Mutations in a nanobody designed against a bacterial ABM domain-containing protein

The target, an ABM domain-containing protein: MIVEQARLQVRPGQGAAFERALATARPLIAASPGFLGMEVRRGCEAVETYLLIVHWDRMEDHRDGFRRSERYEQWRALLHPFYDPMPVVLYFGEPV

The starting nanobody, numbered sequentially along its chain: QVQLQESGGGLVQAGGSLRLSCAVSGSIFSISFMGWYRQAPGKQREFVASIFPKGSTFYRDSVKGRFTISRDNAKNTVYLQMNSLKPEDTAVYYCNAVLLIVGRTPTLYEYWGQGTQVTVSS

Modelled complex:
């Protein structure tokens, strides 16, 4: 099991719209092979910041599977307009 | 103004079928993300199915194989064909449209219908 993590900075004033776009986009990633679950949490210390956590069977399921799919193109179209700057995606393995 | 009008709800016995329709006024239909949600008394509104502008469809696991979402762009209408209905499908069903316009900054428009009651008796 692999954890995908990203810190999301959303354009000022666009938090509510982003959250709605995310809900609309959720079926796209949820349909991807190897997807185990996703949660998105609002930042406590800054407005319009979010923590994205996605659980995958394997890193390749996100990196090579979802990211190269037609579903990702639609995901990107819905969500990337809200980001400033674009987030950095990191992968994490098992707990220590 | 954009309006969503649901129809086709009603009372049906378990195992039966209903077809919901959602007519969309205005020019935004073909580029909108369309979906159906439902809400039973005392529960949170939950996702049922969606159909994206390019035709991809998605379903809540509990309805997969029983429900089919489709769209008719000529009639600006989304359908939800509901087969093998169960008492737990009893809810108010809402049509939803999401439109994202991207310029210098994104603008998201969201529209909801008034809902149509579906009651499935055992």
């Amino acid at each position: 099991m692999i954890v995908e993590q990203a810190r999301l900075q959303v354009r000022p004033g666009q938090g509510a719209a982003f959250e709605r776009a995310l809900a609309t986009a959720r079926p796209l990633i949820a349909a991807s092979p190897g997807f185990l679950g996703m949660e998105v949490r609002r930042g406590c210390e800054a407005v319009e910041t979010y923590l994205l956590i996605v659980h995958w069977d394997r890193m390749e399921d996100h990196r090579d599977g979802f990211r190269r799919s037609e579903r990702y193109e639609q995901w990107r179209a819905l969500l990337h307009p809200f980001y400033d700057p674009m987030p950095v995606v990191l992968y994490f393995g098992e707990p220590v | 103004q954009v309006q969503l009008q649901e129809s086709g709800g009603g009372l049906v016995q378990a195992g039966g079928s209903l077809r919901l329709s959602c007519a969309v006024s205005g020019s935004i239909f073909s580029i909108s993300f369309m979906g159906w949600y439902r809400q039973a008394p005392g529960k949170q509104r939950e996702f049922v199915a969606s159909i994206f502008p390019k035709g991809s469809t998605f379903y809540r696991d509990s309805v997969k194989g029983r429900f089919t979402i489709s769209r008719d762009n000529a009639k600006n209408t989304v359908y939800l064909q509901m087969n093998s209905l169960k008492p737990e499908d009893t809810a108010v069903y809402y049509c939803n449209a999401v439109l994202l316009i991207v310029g210098r900054t994104p603008t998201l428009y969201e529209y909801w219908g008034q809902g149509t009651q579906v009651t499935v008796s055992s």

All structures and binding effects described here were predicted by computation, and none was measured.

1. Phe33Ile altered a binder CDR1 residue that lay against the target's helical residues Thr24 and Leu78. Once it was introduced, the nanobody became a tighter predicted binder, and this variant became the working design. Ile33 kept both contacts, while binder Phe52 gained target Gln74 and binder Phe58 gained target Arg71. The smaller hydrophobic side chain may have let CDR2 settle closer.

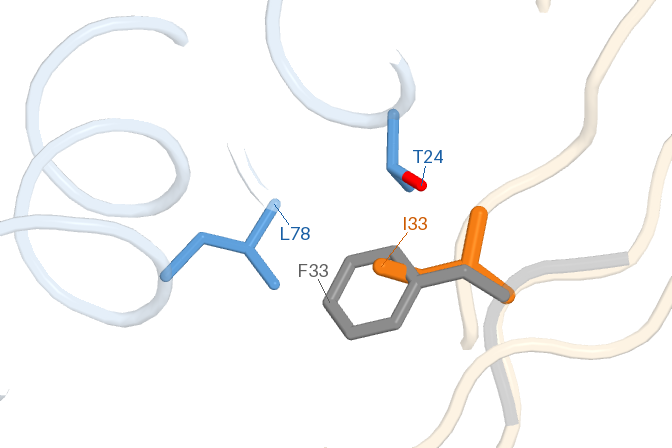
Phe33Ile beside target Thr24 and Leu78, with the old side chain gray, the new one orange and target residues blue. These views use one predicted model apiece and draw its polar contacts as dashes; some don't hold up in repeat predictions, and the text doesn't count them.

2. Phe58Met was examined in CDR2, where the ring covered target Pro27, Leu28, Ala31 and Arg71. Predicted binding was greatly diminished, and Phe58 was retained. Methionine reached only Pro27 and Ala31, suggesting that a flexible chain could not span this patch as a flat ring did.

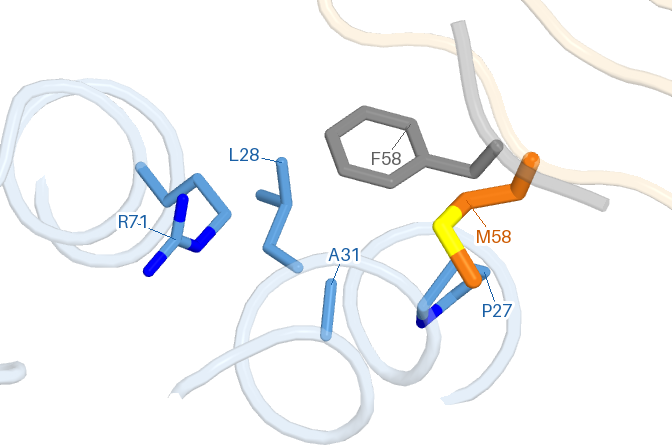
Phe58Met with target Pro27, Leu28, Ala31 and Arg71.

3. Ser56Glu and Leu108Val were combined. Binder Ser56 in CDR2 had grazed target Gln74, and Leu108 in CDR3 had rested on target Arg20 and Ala21. As a result of the pair, much predicted affinity was lost, and neither was kept. Glu56 met Arg71 and hydrogen-bonded to Gln74, while Val108 contacted Ala17 and Phe82 and made a backbone hydrogen bond to Arg20. Binder Thr105 gained target Gln14, but binder Pro106 lost its backbone hydrogen bond to that residue. CDR3 may have shifted unfavorably, although neither mutation was isolated.

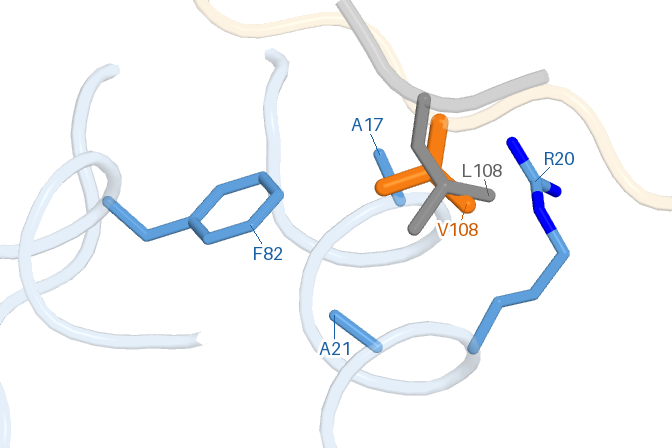
Leu108Val with target Ala17, Arg20, Ala21 and Phe82.

4. Leu108Pro changed the same binder leucine, next to target Arg20 and Ala21. With proline in place, the nanobody became a far weaker predicted binder, and the mutation was dropped. The complex could not be modelled reliably. Proline restricts the backbone and lacks an amide hydrogen, so it may have distorted CDR3.

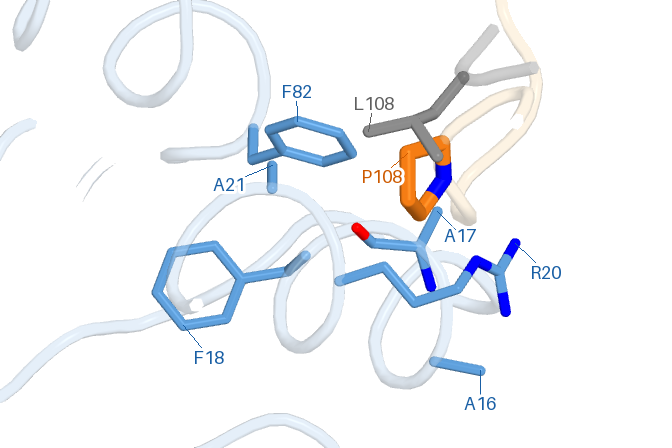
Leu108Pro laid onto the earlier design's pose, near target Ala17, Arg20, Ala21 and Phe82.

5. Leu100Tyr was examined at a CDR3 position nestled against target Leu78 and Phe82. Computed binding was sharply diminished, so leucine stayed. No dependable binding arrangement emerged; a rigid ring with a polar hydroxyl plausibly fitted this hydrophobic site poorly.

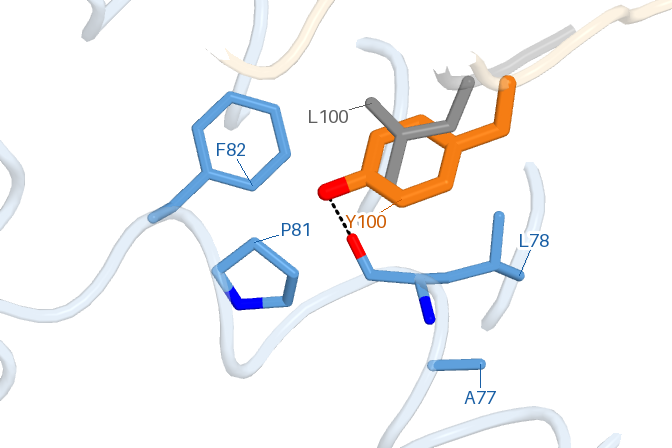
Leu100Tyr with target Ala77, Leu78, Pro81 and Phe82.

6. Phe52Ala removed a CDR2 ring that touched target Leu28, Gln74 and Leu78. A large amount of predicted affinity was lost as a result, and the variant was set aside. The binder's placement became uncertain, probably because a methyl group could not fill the space between these helical residues.

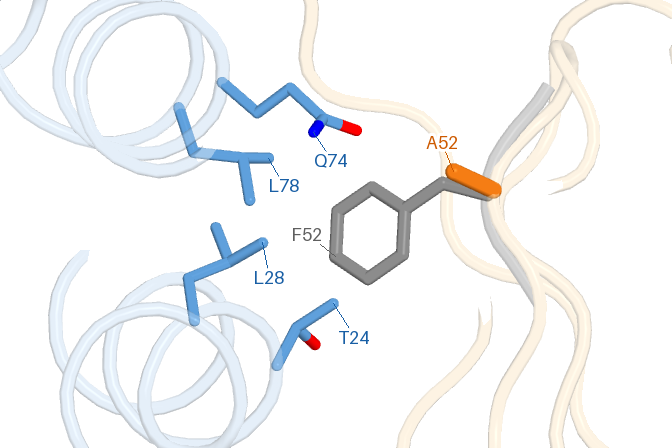
Phe52Ala laid onto the earlier design's pose, near target Thr24, Leu28, Gln74 and Leu78.

7. Pro106Tyr replaced a CDR3 proline that contacted target Arg11, Pro81 and Phe82 and made the backbone hydrogen bond to Gln14. Once it was introduced, the nanobody became a much weaker binder in the prediction, and proline was retained. No trustworthy complex was obtained. Proline's compact ring may have both fitted the site and held the loop in shape.

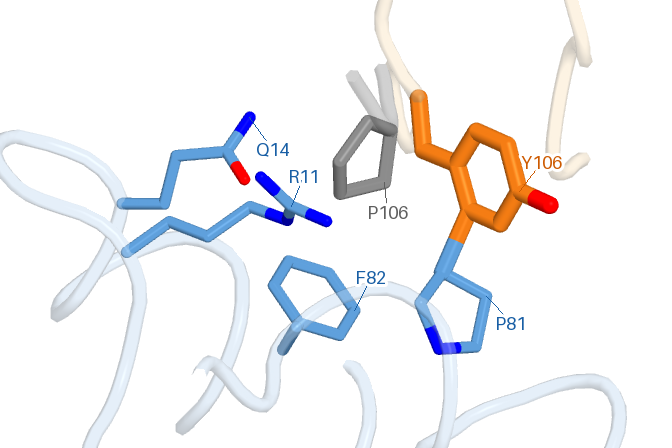
Pro106Tyr with target Arg11, Gln14, Pro81 and Phe82.

8. Leu100Ile and Arg104Gly were examined together in CDR3, where the leucine met target Leu78 and Phe82 and the arginine only brushed target Arg11. Predicted binding was strongly diminished, and both were discarded. Ile100 kept the same partners, Gly104 had no persistent contact, and binder Leu108 gained target Ala17. These contacts did not explain the loss; altered branching or a more flexible loop could have contributed.

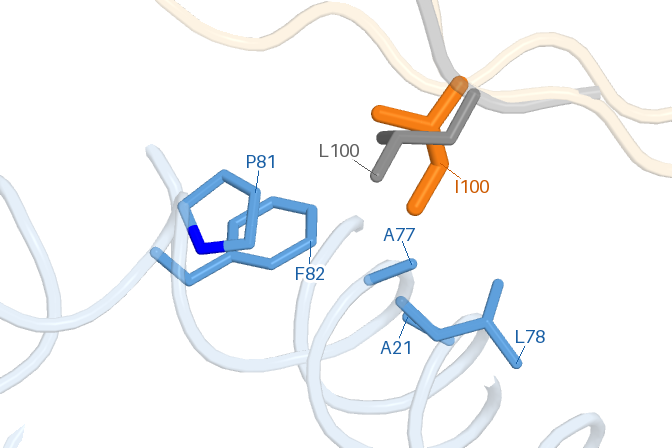
Leu100Ile with target Ala21, Leu78, Pro81 and Phe82.

9. Val102Leu lengthened a CDR3 side chain that sat on target Pro81. As a result, predicted affinity was lost, and valine was kept. Leu102 still touched Pro81 and found no new partner, so the contacts offered no clear cause.

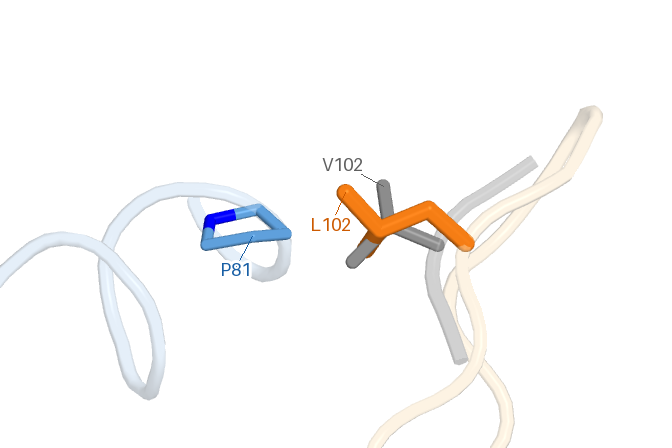
Val102Leu with target Pro81.

10. Phe52Met was paired with Arg104Trp. The binder's phenylalanine had contacted target Leu28, Gln74 and Leu78, and its arginine had skimmed Arg11. With both introduced, the nanobody became a far weaker modelled binder, and the working design was unchanged. Met52 no longer reached Leu78, Trp104 made no lasting contact, and binder Pro106 lost its hydrogen bond to target Gln14. Either thinner packing at 52 or a disturbed CDR3 could have been responsible.

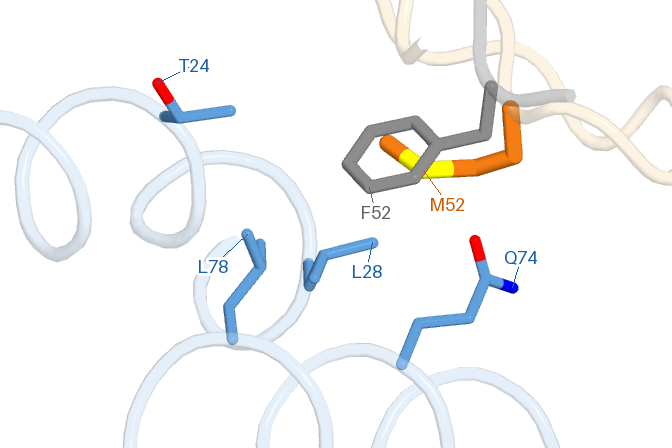
Phe52Met with target Thr24, Leu28, Gln74 and Leu78.

11. Ser50Leu and Val102Phe were examined next. Binder Ser50 in CDR2 lay just within reach of target Pro27, and Val102 rested on target Pro81. Predicted binding was greatly diminished by the pair, which was not carried forward. Leu50 only grazed Thr24 and Pro27, and Phe102 remained on Pro81. Binder Ser56 gained a hydrogen bond to target Glu70, but binder Phe58 lost Pro27 and Ala31. Added bulk at either position may have displaced CDR2.

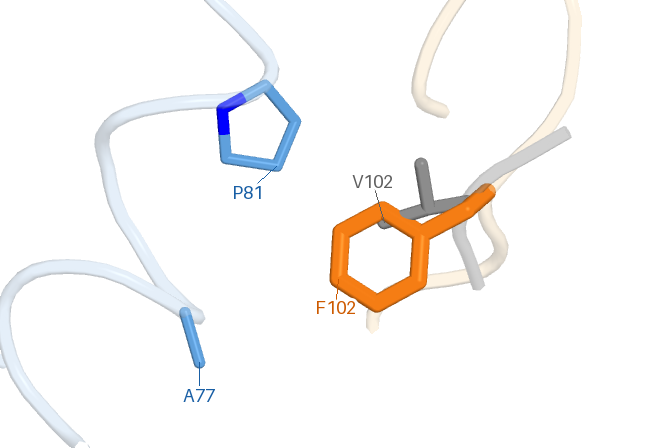
Val102Phe with target Ala77 and Pro81.

12. Leu100Ala shortened the binder side chain lying against target Leu78 and Phe82. Much computed affinity was lost in consequence, and leucine again stayed. The model gave no reliable placement. Together with the tyrosine and isoleucine variants, this suggested a site sensitive to both size and shape.

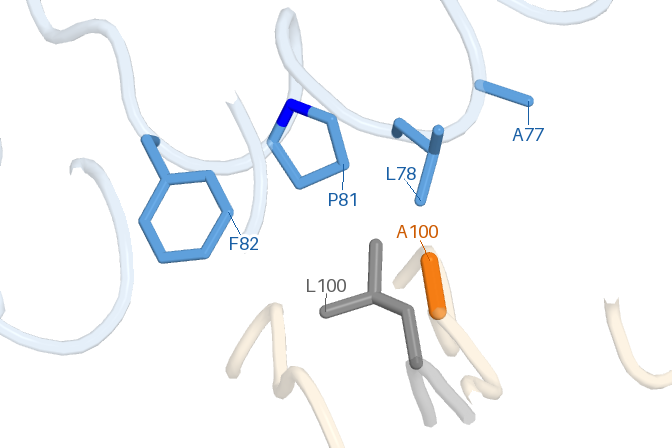
Leu100Ala with target Ala77, Leu78, Pro81 and Phe82.

13. Phe58Trp enlarged the binder ring over target Pro27, Leu28, Ala31 and Arg71. Once it was introduced, the nanobody became a weaker predicted binder, and Phe58 was retained. Tryptophan kept the same partners, leaving the decline unexplained. It cost less than methionine had, consistent with a preference for an aromatic ring of phenylalanine's size.

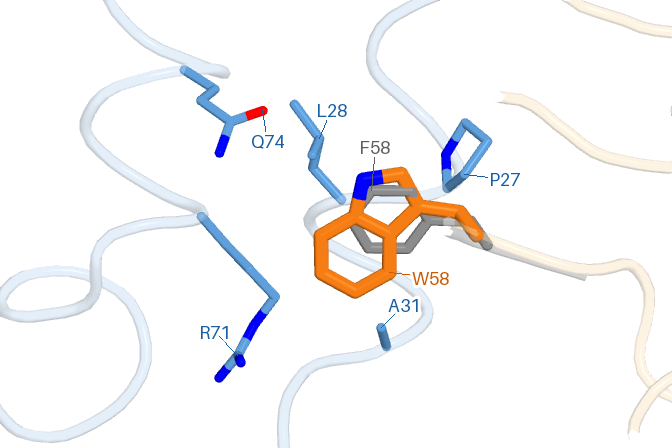
Phe58Trp with target Pro27, Leu28, Ala31, Arg71 and Gln74.

14. Phe52Trp and Ser56Asn were examined together in CDR2, where Phe52 touched target Leu28, Gln74 and Leu78 and Ser56 scarcely reached Gln74. Predicted binding was enhanced, and the variant became the working design. Trp52 kept those partners and added Thr24 and Ala25, Asn56 hydrogen-bonded to Gln74, and binder Leu108 gained target Ala17. The larger ring probably filled the space between the helices more fully, and the amide supplied a polar partner, but their contributions were not separated.

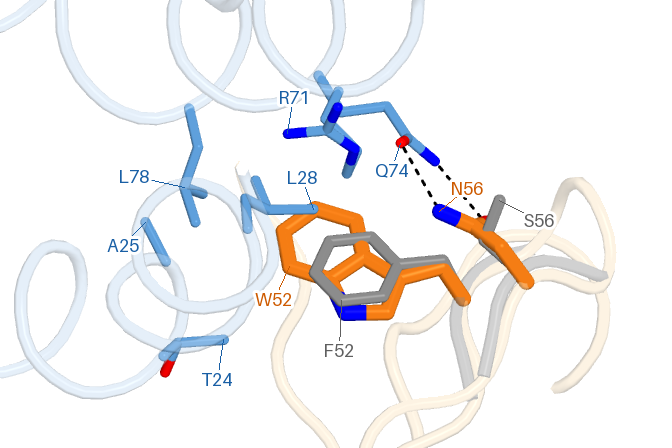
Phe52Trp and Ser56Asn with target Thr24, Ala25, Leu28, Gln74 and Leu78.

15. Pro106Met replaced the binder proline that met target Arg11, Pro81 and Phe82 and hydrogen-bonded through its backbone to Gln14. As a result, a great deal of predicted affinity was lost, and the mutation was rejected. Met106 preserved these interactions and also leaned on Gln14, but binder Leu100 lost a contact with target Pro81 and binder Leu108 lost Ala17. As with tyrosine, removing proline may have loosened the loop's shape.

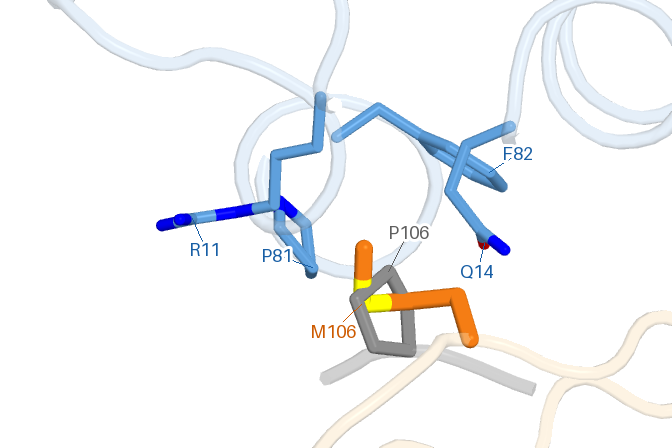
Pro106Met with target Arg11, Gln14, Pro81 and Phe82.

16. Leu108Phe changed a binder residue that now lay against target Ala17 and Arg20. With the ring introduced, the nanobody became a weaker binder in the model, and leucine was kept. Phe108 added Ala21 and Phe82, while binder Ile33 lost target Leu78. The extra bulk may have improved local packing at the expense of the fit elsewhere.

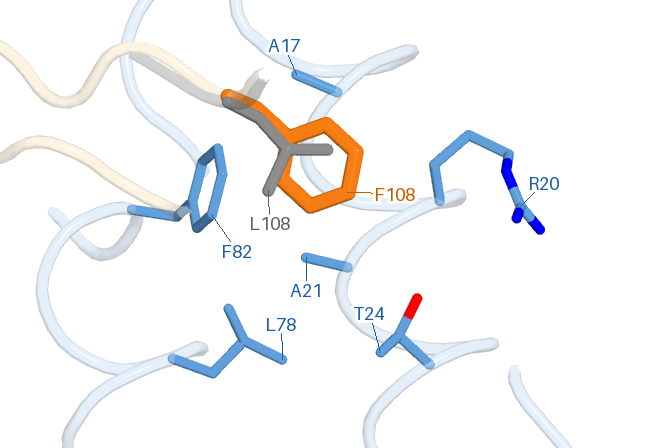
Leu108Phe with target Ala17, Arg20, Ala21, Leu78 and Phe82.

17. Ile33Asn and Phe58Asp were examined as a pair. Binder Ile33 contacted target Thr24 and Leu78, and Phe58 covered target Pro27, Leu28, Ala31 and Arg71. Predicted binding was severely diminished, and neither was adopted. Asn33 only brushed Thr24, while Asp58 kept Pro27 and formed a salt bridge with Arg71. The charge pair apparently could not offset the hydrophobic packing lost across both positions.

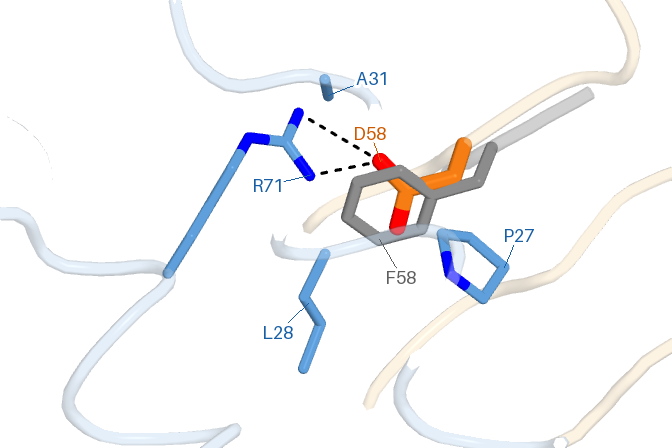
Phe58Asp with target Pro27, Leu28, Ala31 and Arg71.

18. Val98Glu placed a charge at a CDR3 position that touched target Thr24. Predicted affinity was lost by a wide margin, and valine stayed. No credible complex was modelled. Although target Arg20 lay nearby, partly burying a carboxylate was probably too costly.

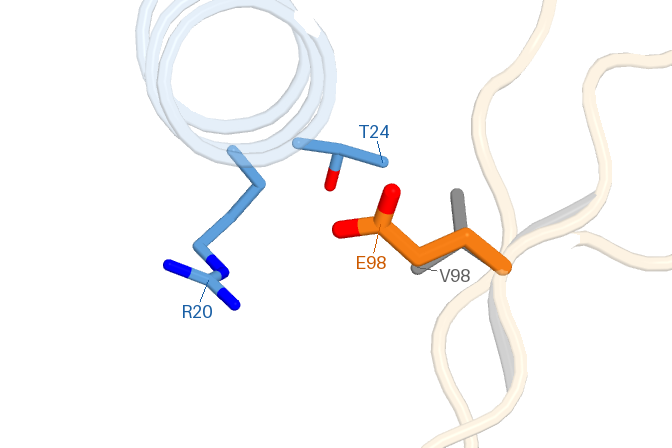
Val98Glu laid onto the earlier design's pose, near target Arg20 and Thr24.

19. Trp52Asp was combined with Asn56Ser. The binder's tryptophan had spanned target Thr24, Ala25, Leu28, Gln74 and Leu78, and its asparagine had hydrogen-bonded to Gln74. Once both were introduced, the nanobody became a far weaker predicted binder, and the working design stood. The binding arrangement was left in doubt. Serine had been tolerated at 56 earlier, so a small, charged residue at the largely hydrophobic 52 site was the likelier cause, though it was not tested alone.

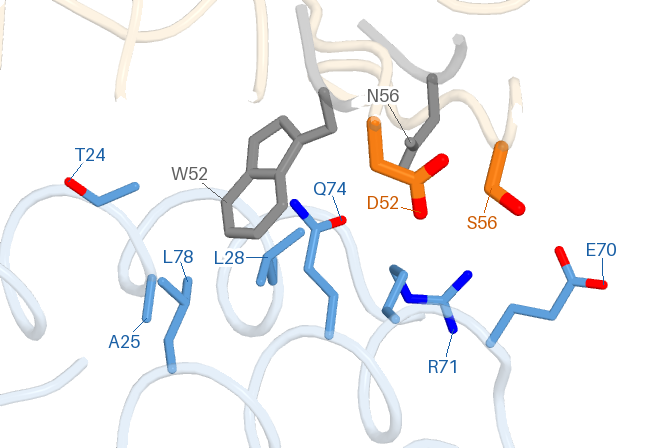
Trp52Asp and Asn56Ser with target Thr24, Ala25, Leu28, Gln74 and Leu78.

The best design overall was variant 14, carrying Phe33Ile, Phe52Trp and Ser56Asn. It was predicted to bind more tightly than the starting nanobody, and its interface was modelled with confidence.

Its sequence: QVQLQESGGGLVQAGGSLRLSCAVSGSIFSISIMGWYRQAPGKQREFVASIWPKGNTFYRDSVKGRFTISRDNAKNTVYLQMNSLKPEDTAVYYCNAVLLIVGRTPTLYEYWGQGTQVTVSS

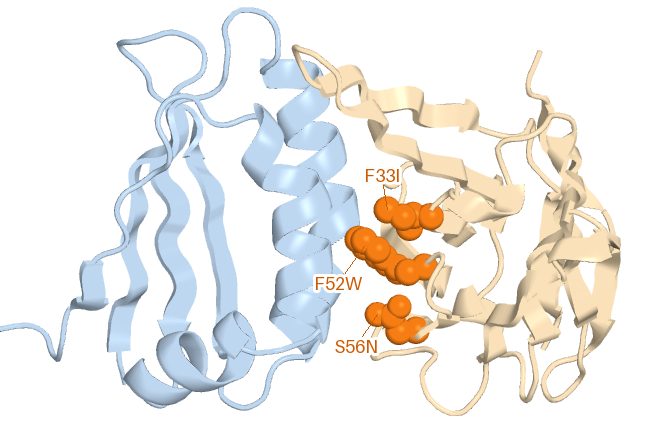
The final complex, with the target pale blue, the binder pale orange and side chains that differ from the start as orange spheres.

The predictions favored closely fitted hydrophobic side chains against the target's helices. On the binder, this meant isoleucine at 33 against target Thr24 and Leu78, a large aromatic ring at 52 between Leu28 and Leu78, and phenylalanine at 58 across Pro27, Leu28, Ala31 and Arg71. In CDR3 they favored valine at 98 and 102, leucine at 100 against target Leu78, Pro81 and Phe82, proline at 106 with its backbone bonded to Gln14, and leucine at 108 against Ala17 and Arg20.

Polar contacts complemented this packing. Binder Asn56 hydrogen-bonded to target Gln74, though it was favored only together with Trp52. Binder Lys54 and Glu110 formed salt bridges with target Glu70 and Arg20, respectively, and framework Phe47 touched target Pro27, but none of these three was varied.

The predictions disfavored shrinking the side chains at 52 or 100, replacing Pro106, placing proline at 108, and putting polar or charged groups at the hydrophobic positions. Extra bulk was accommodated at 52 but not at 58, 100, 102 or 108, and added contacts alone did not ensure tighter predicted binding.